Interviewer: The target is the FeS cluster biogenesis domain-containing protein from Vagococcus vulneris: MIRMRLTISDDVLKVVPELKKGFVLTLNDGSNDFSSAQGCCMIGERCLLIPTDSLIEPFNIVVNSNVSKVWISKYDTMFINGNMTLDINPTAKTIMLRNDGGIIDSNVTVYKETATKVN

The starting binder is a nanobody: QVQLVESGGGSVQAGGSLRLSCAASGSTSSLNAMGWFRQAPGKEREGVAALLIPIGFTYYADSVKGRFTVSLDNAKNTVYLQMNSLKPEDTALYYCAASPLLSSRLRFPEIYNYWGQGTQVTVSA

In silico complex, binder last:
Amino acid sequence: MIRMRLTISDDVLKVVPELKKGFVLTLNDGSNDFSSAQGCCMIGERCLLIPTDSLIEPFNIVVNSNVSKVWISKYDTMFINGNMTLDINPTAKTIMLRNDGGIIDSNVTVYKETATKVN
Amino acid sequence: QVQLVESGGGSVQAGGSLRLSCAASGSTSSLNAMGWFRQAPGKEREGVAALLIPIGFTYYADSVKGRFTVSLDNAKNTVYLQMNSLKPEDTALYYCAASPLLSSRLRFPEIYNYWGQGTQVTVSA
Repeated sequence: MIRMRLTISDDVLKVVPELKKGFVLTLNDGSNDFSSAQGCCMIGERCLLIPTDSLIEPFNIVVNSNVSKVWISKYDTMFINGNMTLDINPTAKTIMLRNDGGIIDSNVTVYKETATKVN
Repeated sequence: QVQLVESGGGSVQAGGSLRLSCAASGSTSSLNAMGWFRQAPGKEREGVAALLIPIGFTYYADSVKGRFTVSLDNAKNTVYLQMNSLKPEDTALYYCAASPLLSSRLRFPEIYNYWGQGTQVTVSA
């Protein structure tokens, strides 16, 4: 049974077109090595989008979306769940993740680190 | 099926720089992760820096951030570790590691299937 759904707005796809190939939706809280945060006691979960066309362990749960394949971990589902939307906050111009209960993260981070090429 | 050969180790004074190389041969098109580990006498092997190749993600241990840079020459199947501002605490045997596994757990040695023999880095005060 589909318990989670993610609707991605066209405005988000204009800002981050690499999400069209697929992505991981996870926490930027230190629970994974992609995180830049160190388990902070901030205003709640910080979310991280990691563009990818392939499954990355342990993000092996698929979230139904209107655009592309979205992966999440079992740990992530404790914080990121429900009928969700990714949209642009029109005032702040940040990426916002919401669900039926309200705002999950008002400033979602997109991973952009790239390995340095030799010359 | 994959062989890893490290080079570039040696002795240097504190504040100096070294560049380590790890040449991969064999079935290298199957590799999704490559990285560097180090082990000092009496200590456990620790992850230093690693790449998750398909997404260009780089991991760095907190102790080396800003000083070390990992990079990949995909045409030569060679990963590099540029080590700047070296400290005596960086003294260790440095190992190259590689894995076919696409995993977010790059700092953990158990995800890596292939290991080099190691190259010694010694940093004197």

Where do they meet?

Designer: Every statement about binding here rests on computed structures and outcomes, not on experiments. Numbering runs sequentially along each chain, with no antibody scheme. The binder's CDR2 loop lies against target Phe34, Ile56, Tyr111 and Ala115, and its framework meets Thr116 and Val118. CDR3 also reaches Phe34, hydrogen-bonds to the backbone of target Glu57 and forms a salt bridge with target Asp33.

Interviewer: Call the best design so far the reference. What does Y59N/S104P do?

Designer: It scores below the start, and no reliable pose emerges. Binder Tyr59 only grazes target Asp33, but Ser104 in CDR3 touches target Phe34 and hydrogen-bonds to the Glu57 backbone. Proline has neither a hydroxyl nor an amide hydrogen, which may matter, although the swaps are not separated.

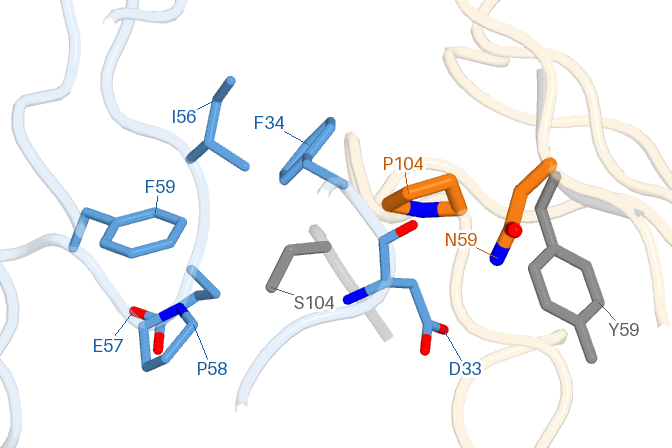
Y59N/S104P laid onto the reference pose near target Asp33, Phe34 and Glu57, with old side chains gray, new ones orange and target residues blue. The close-ups each come from a single predicted structure, whose polar contacts are dashed; the discussion ignores those that don't recur across predictions.

Interviewer: And L102T, in CDR3?

Designer: It is expected to hurt. Binder Leu102 rests against target Ser54 and Ile56 and pairs with the Glu57 backbone. The variant's placement is uncertain, but shorter, more polar threonine probably covers Ile56 less well.

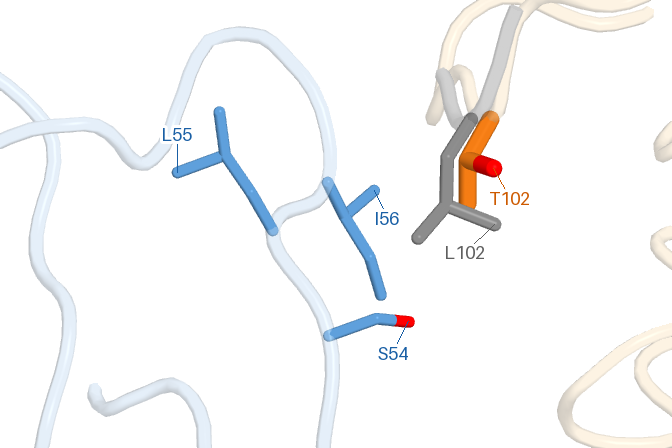
L102T beside target Ser54, Leu55 and Ile56.

Interviewer: What about F57Y/S104T?

Designer: The modelled interaction gets weaker, without a dependable pose. Binder Phe57, in CDR2, lies against target Asp33, Phe34 and Tyr111. Tyrosine adds a hydroxyl there, while threonine adds a methyl at binder position 104. Either could crowd its neighbors.

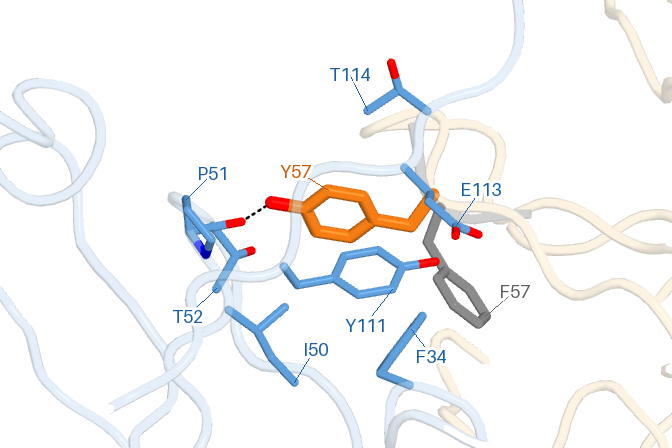
F57Y among target Phe34, Pro51 and Tyr111.

Interviewer: And G56D/F57Y?

Designer: The pair is computed to be unfavorable, so the start remains the reference. Binder Gly56 makes backbone hydrogen bonds with target Thr114 and Ala115. Aspartate might disturb that close approach, but the pose is unresolved and tyrosine could be responsible too.

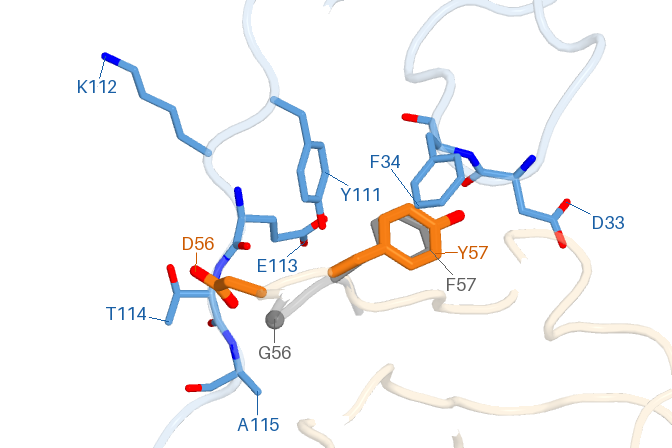
G56D/F57Y laid onto the reference pose near target Tyr111, Thr114 and Ala115.

Interviewer: How does T58A/L106F fare?

Designer: It scores above the start and becomes the reference. Binder Ala58 keeps threonine's contact with target Ala115 and adds backbone hydrogen bonds to Tyr111 and Glu113. In CDR3, Leu106 only brushes target Asp33, whereas Phe106 lies against Asp33 and Phe34 and bonds to Asp33 through its own backbone. CDR2 also shifts: binder Phe57 trades target Asp33 for Ile50, Pro51 and Thr114, and binder Gly56 loses its bond to Thr114. Neither swap can take sole credit.

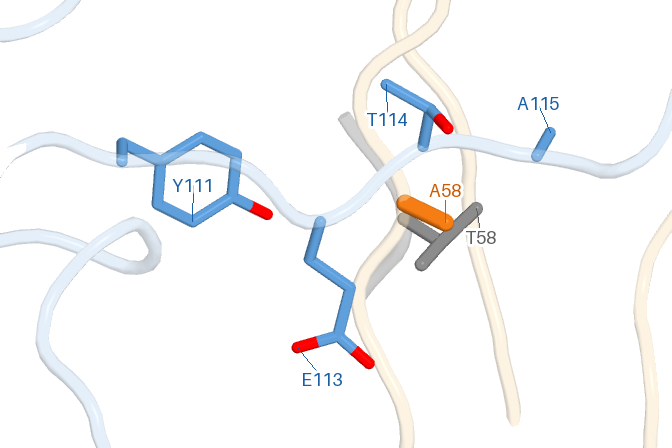
T58A beside target Tyr111, Glu113, Thr114 and Ala115.

Interviewer: What does P100S do?

Designer: It is expected to help and is carried forward. Neither residue at this CDR3 position touches the target consistently, so contacts do not explain the gain. Removing proline's constraint may let the loop settle differently.

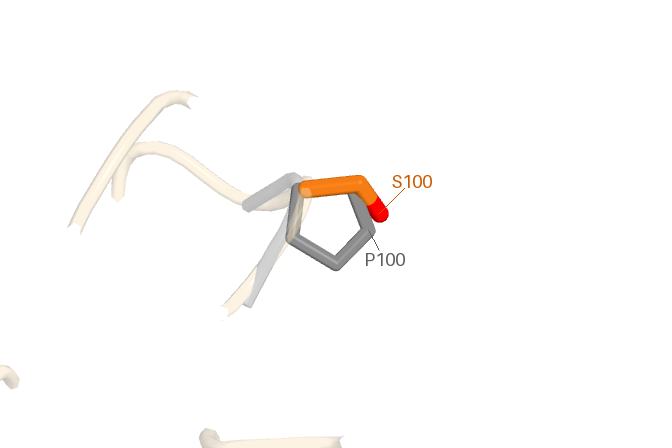
P100S, with no target residue close enough to draw.

Interviewer: And F106I?

Designer: It scores below the reference. Binder Ile106 has no lasting contact, giving up the ring's packing against target Asp33 and Phe34, and binder Ser104 loses a backbone bond to Asp33. CDR2 picks up contacts with target Tyr111 and Thr114, apparently without compensating. A flat ring may suit this surface better than a branched chain.

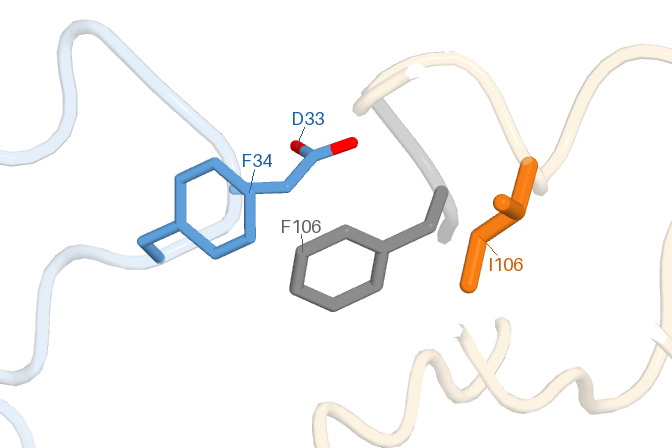
F106I beside target Asp33 and Phe34.

Interviewer: What about F106R?

Designer: The modelled interaction gets much weaker, and the binder cannot be placed with confidence. Arginine might seem a natural partner for target Asp33, but the result suggests that charge cannot replace the ring's packing.

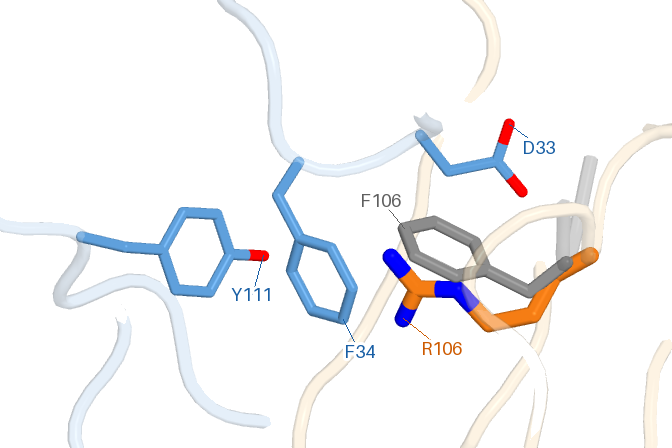
F106R near target Asp33, Phe34 and Tyr111.

Interviewer: How does F57A come out?

Designer: It is computed to be favorable and joins the reference. Binder Phe57 by now touches target Pro51 and Tyr111, while alanine touches Phe34 and Tyr111. Binder Gly56 also regains its backbone bond to target Thr114. The small side chain plausibly lets CDR2 sit closer.

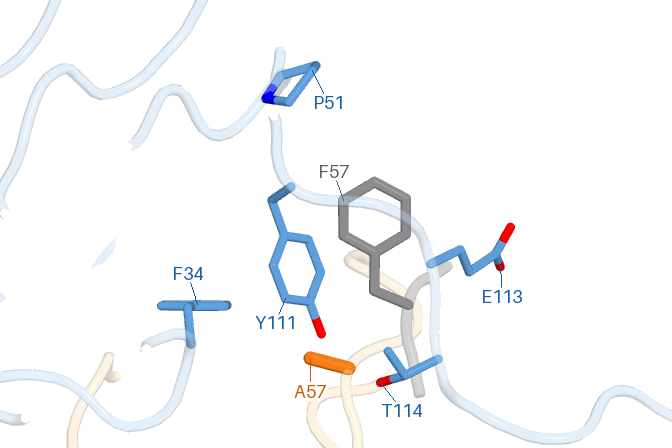
F57A among target Phe34, Pro51, Tyr111 and Thr114.

Interviewer: And S104T on its own?

Designer: It scores far below the reference. Binder Ser104 nestles against target Phe34 and Phe59, pairs with the backbones of Asp33 and Glu57, and offers its hydroxyl to the Glu57 backbone. Threonine retains a hydroxyl yet yields no trustworthy pose, suggesting there is little room for its methyl.

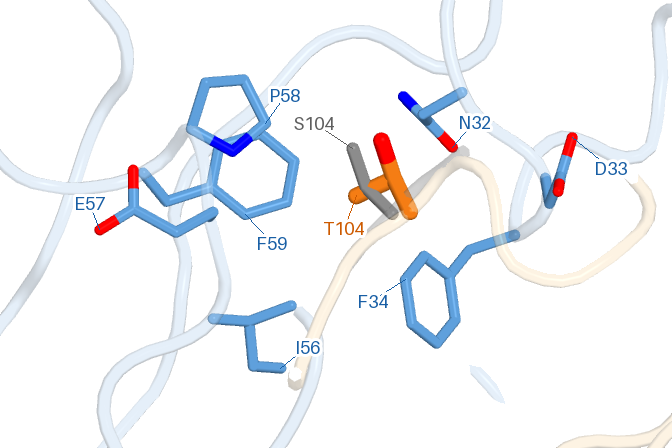
S104T among target Asp33, Phe34, Glu57 and Phe59.

Interviewer: What happens with L52M/R105K?

Designer: It scores about level with the reference and is not kept. Binder Met52 touches target Phe34 as leucine does. Binder Lys105 hydrogen-bonds to the backbone of target Ser31, which arginine only skims here, and framework Asp73 gains a bond to target Asn119. Extra hydrogen bonds need not improve a prediction.

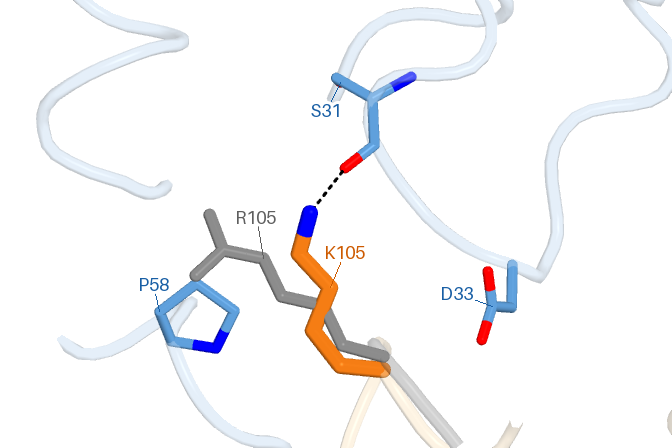
R105K near target Ser31, Asp33 and Pro58.

Interviewer: And S103G/R107L?

Designer: That is expected to hurt badly, and the pose becomes uncertain. Binder Arg107 engages target Asp33 through packing, a backbone hydrogen bond and a salt bridge, which leucine cannot form. Binder Ser103 hardly reaches the target, but glycine could loosen CDR3, so the lost charge is only one possible cause.

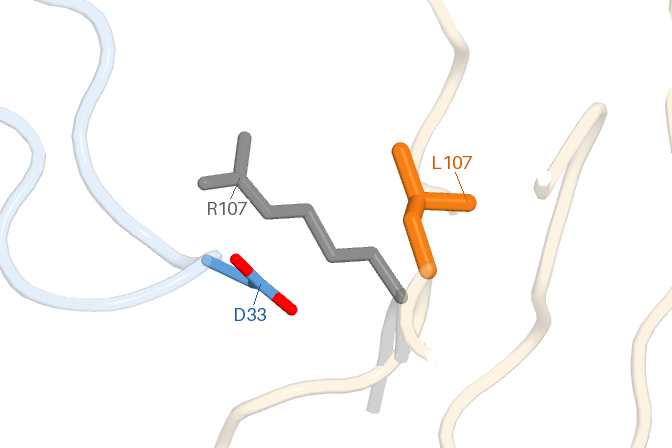
R107L laid onto the reference pose beside target Asp33.

Interviewer: What does S103T/E110S give?

Designer: The modelled interaction gets stronger, and both swaps are kept. Binder Thr103, like serine, merely grazes target Ile56 and Glu57, and binder position 110 has no stable contact before or after. The contacts leave this unexplained, though removing a negative charge opposite an acidic site could contribute.

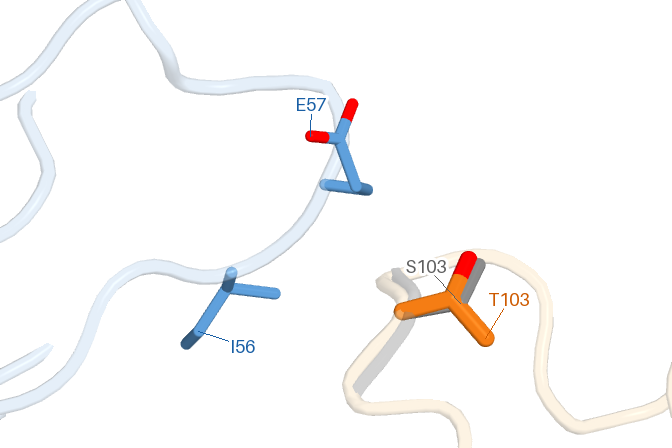
S103T beside target Ile56 and Glu57.

Interviewer: How about A57V?

Designer: It is computed to be strongly unfavorable. Valine still touches target Phe34 and Tyr111, but binder Ile55 leaves both for Thr52, and binder Gly56 loses its bond to Thr114. Binder Ala58 recovers bonds to target Tyr111 and Glu113 that the reference lacks, evidently not enough. Since the larger phenylalanine is tolerated earlier, branching next to the backbone may be the problem more than size.

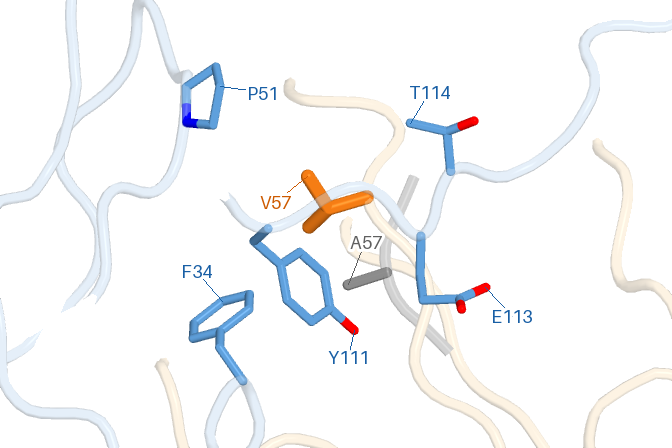
A57V among target Phe34, Tyr111, Glu113 and Thr114.

Interviewer: And L51V/A57D?

Designer: It scores far below the reference, with no settled pose. Valine shortens binder Leu51, which rests on target Ala115, while aspartate brings a charge toward target Phe34 and Tyr111. Burying that charge is probably costly, but this trial does not isolate it.

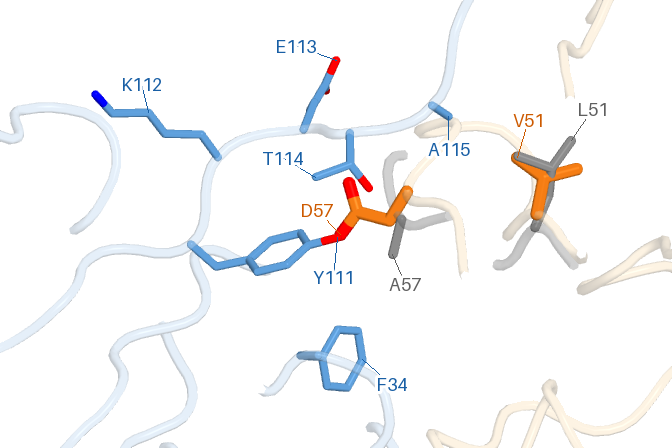
L51V/A57D laid onto the reference pose near target Phe34, Tyr111 and Ala115.

Interviewer: What about I55F/L102F?

Designer: The modelled interaction gets much weaker. Binder Phe55 keeps target Phe34 and Tyr111 and exchanges Ile56 for Ile50 and Thr52. Binder Phe102 keeps leucine's contacts and adds target Ser54 and Leu55. Elsewhere, binder Ala58 loses its packing against target Thr114, and binder Arg105 loses a bond it now makes to the Ser31 backbone. The bulkier rings may displace their loops.

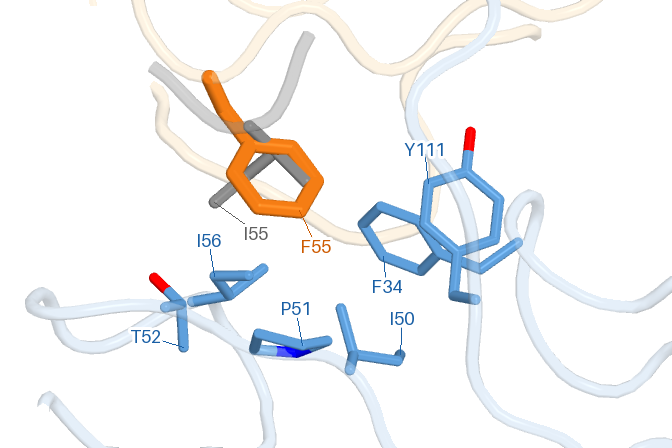
I55F among target Phe34, Ile50, Thr52 and Tyr111.

Interviewer: Which design is best overall?

Designer: The one carrying F57A/T58A/P100S/S103T/L106F/E110S, which scores far above the start and has a confidently predicted interface: QVQLVESGGGSVQAGGSLRLSCAASGSTSSLNAMGWFRQAPGKEREGVAALLIPIGAAYYADSVKGRFTVSLDNAKNTVYLQMNSLKPEDTALYYCAASSLLTSRFRFPSIYNYWGQGTQVTVSA

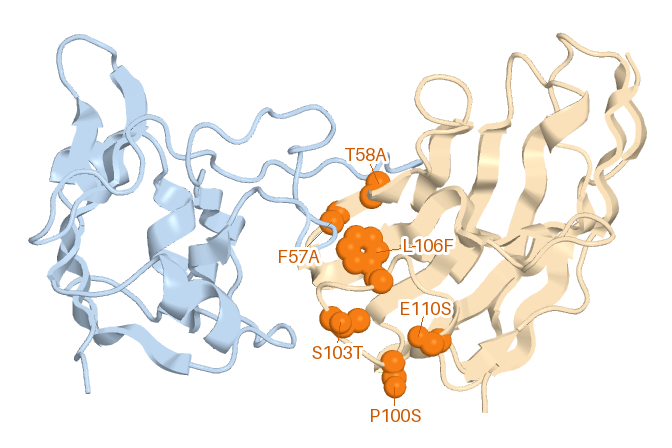
The final complex, with the target pale blue, the binder pale orange and side chains that differ from the start as orange spheres.

Interviewer: So what does this target want from a binder?

Designer: The predictions favor close backbone pairing around a nonpolar patch centered on target Phe34. Binder Gly56, Ala58 and framework Leu72 hydrogen-bond along the target's tail, from Thr114 to Val118, with binder Leu51 against Ala115. Binder Leu52, Ile55 and Ala57 cover Phe34, and alanine fares best of the residues tried at 57.

In CDR3, they favor leucine at 102 against target Ile56, a small serine at 104 between Asp33 and Glu57, phenylalanine at 106 over Asp33 and Phe34, and probably a positive arginine at 107 for Asp33.

They disfavor valine at binder position 57, threonine at 102 or 104, and isoleucine or arginine at 106. Aspartate at 56 or 57 and rings at 55 and 102 also look risky, though that evidence comes only from paired swaps.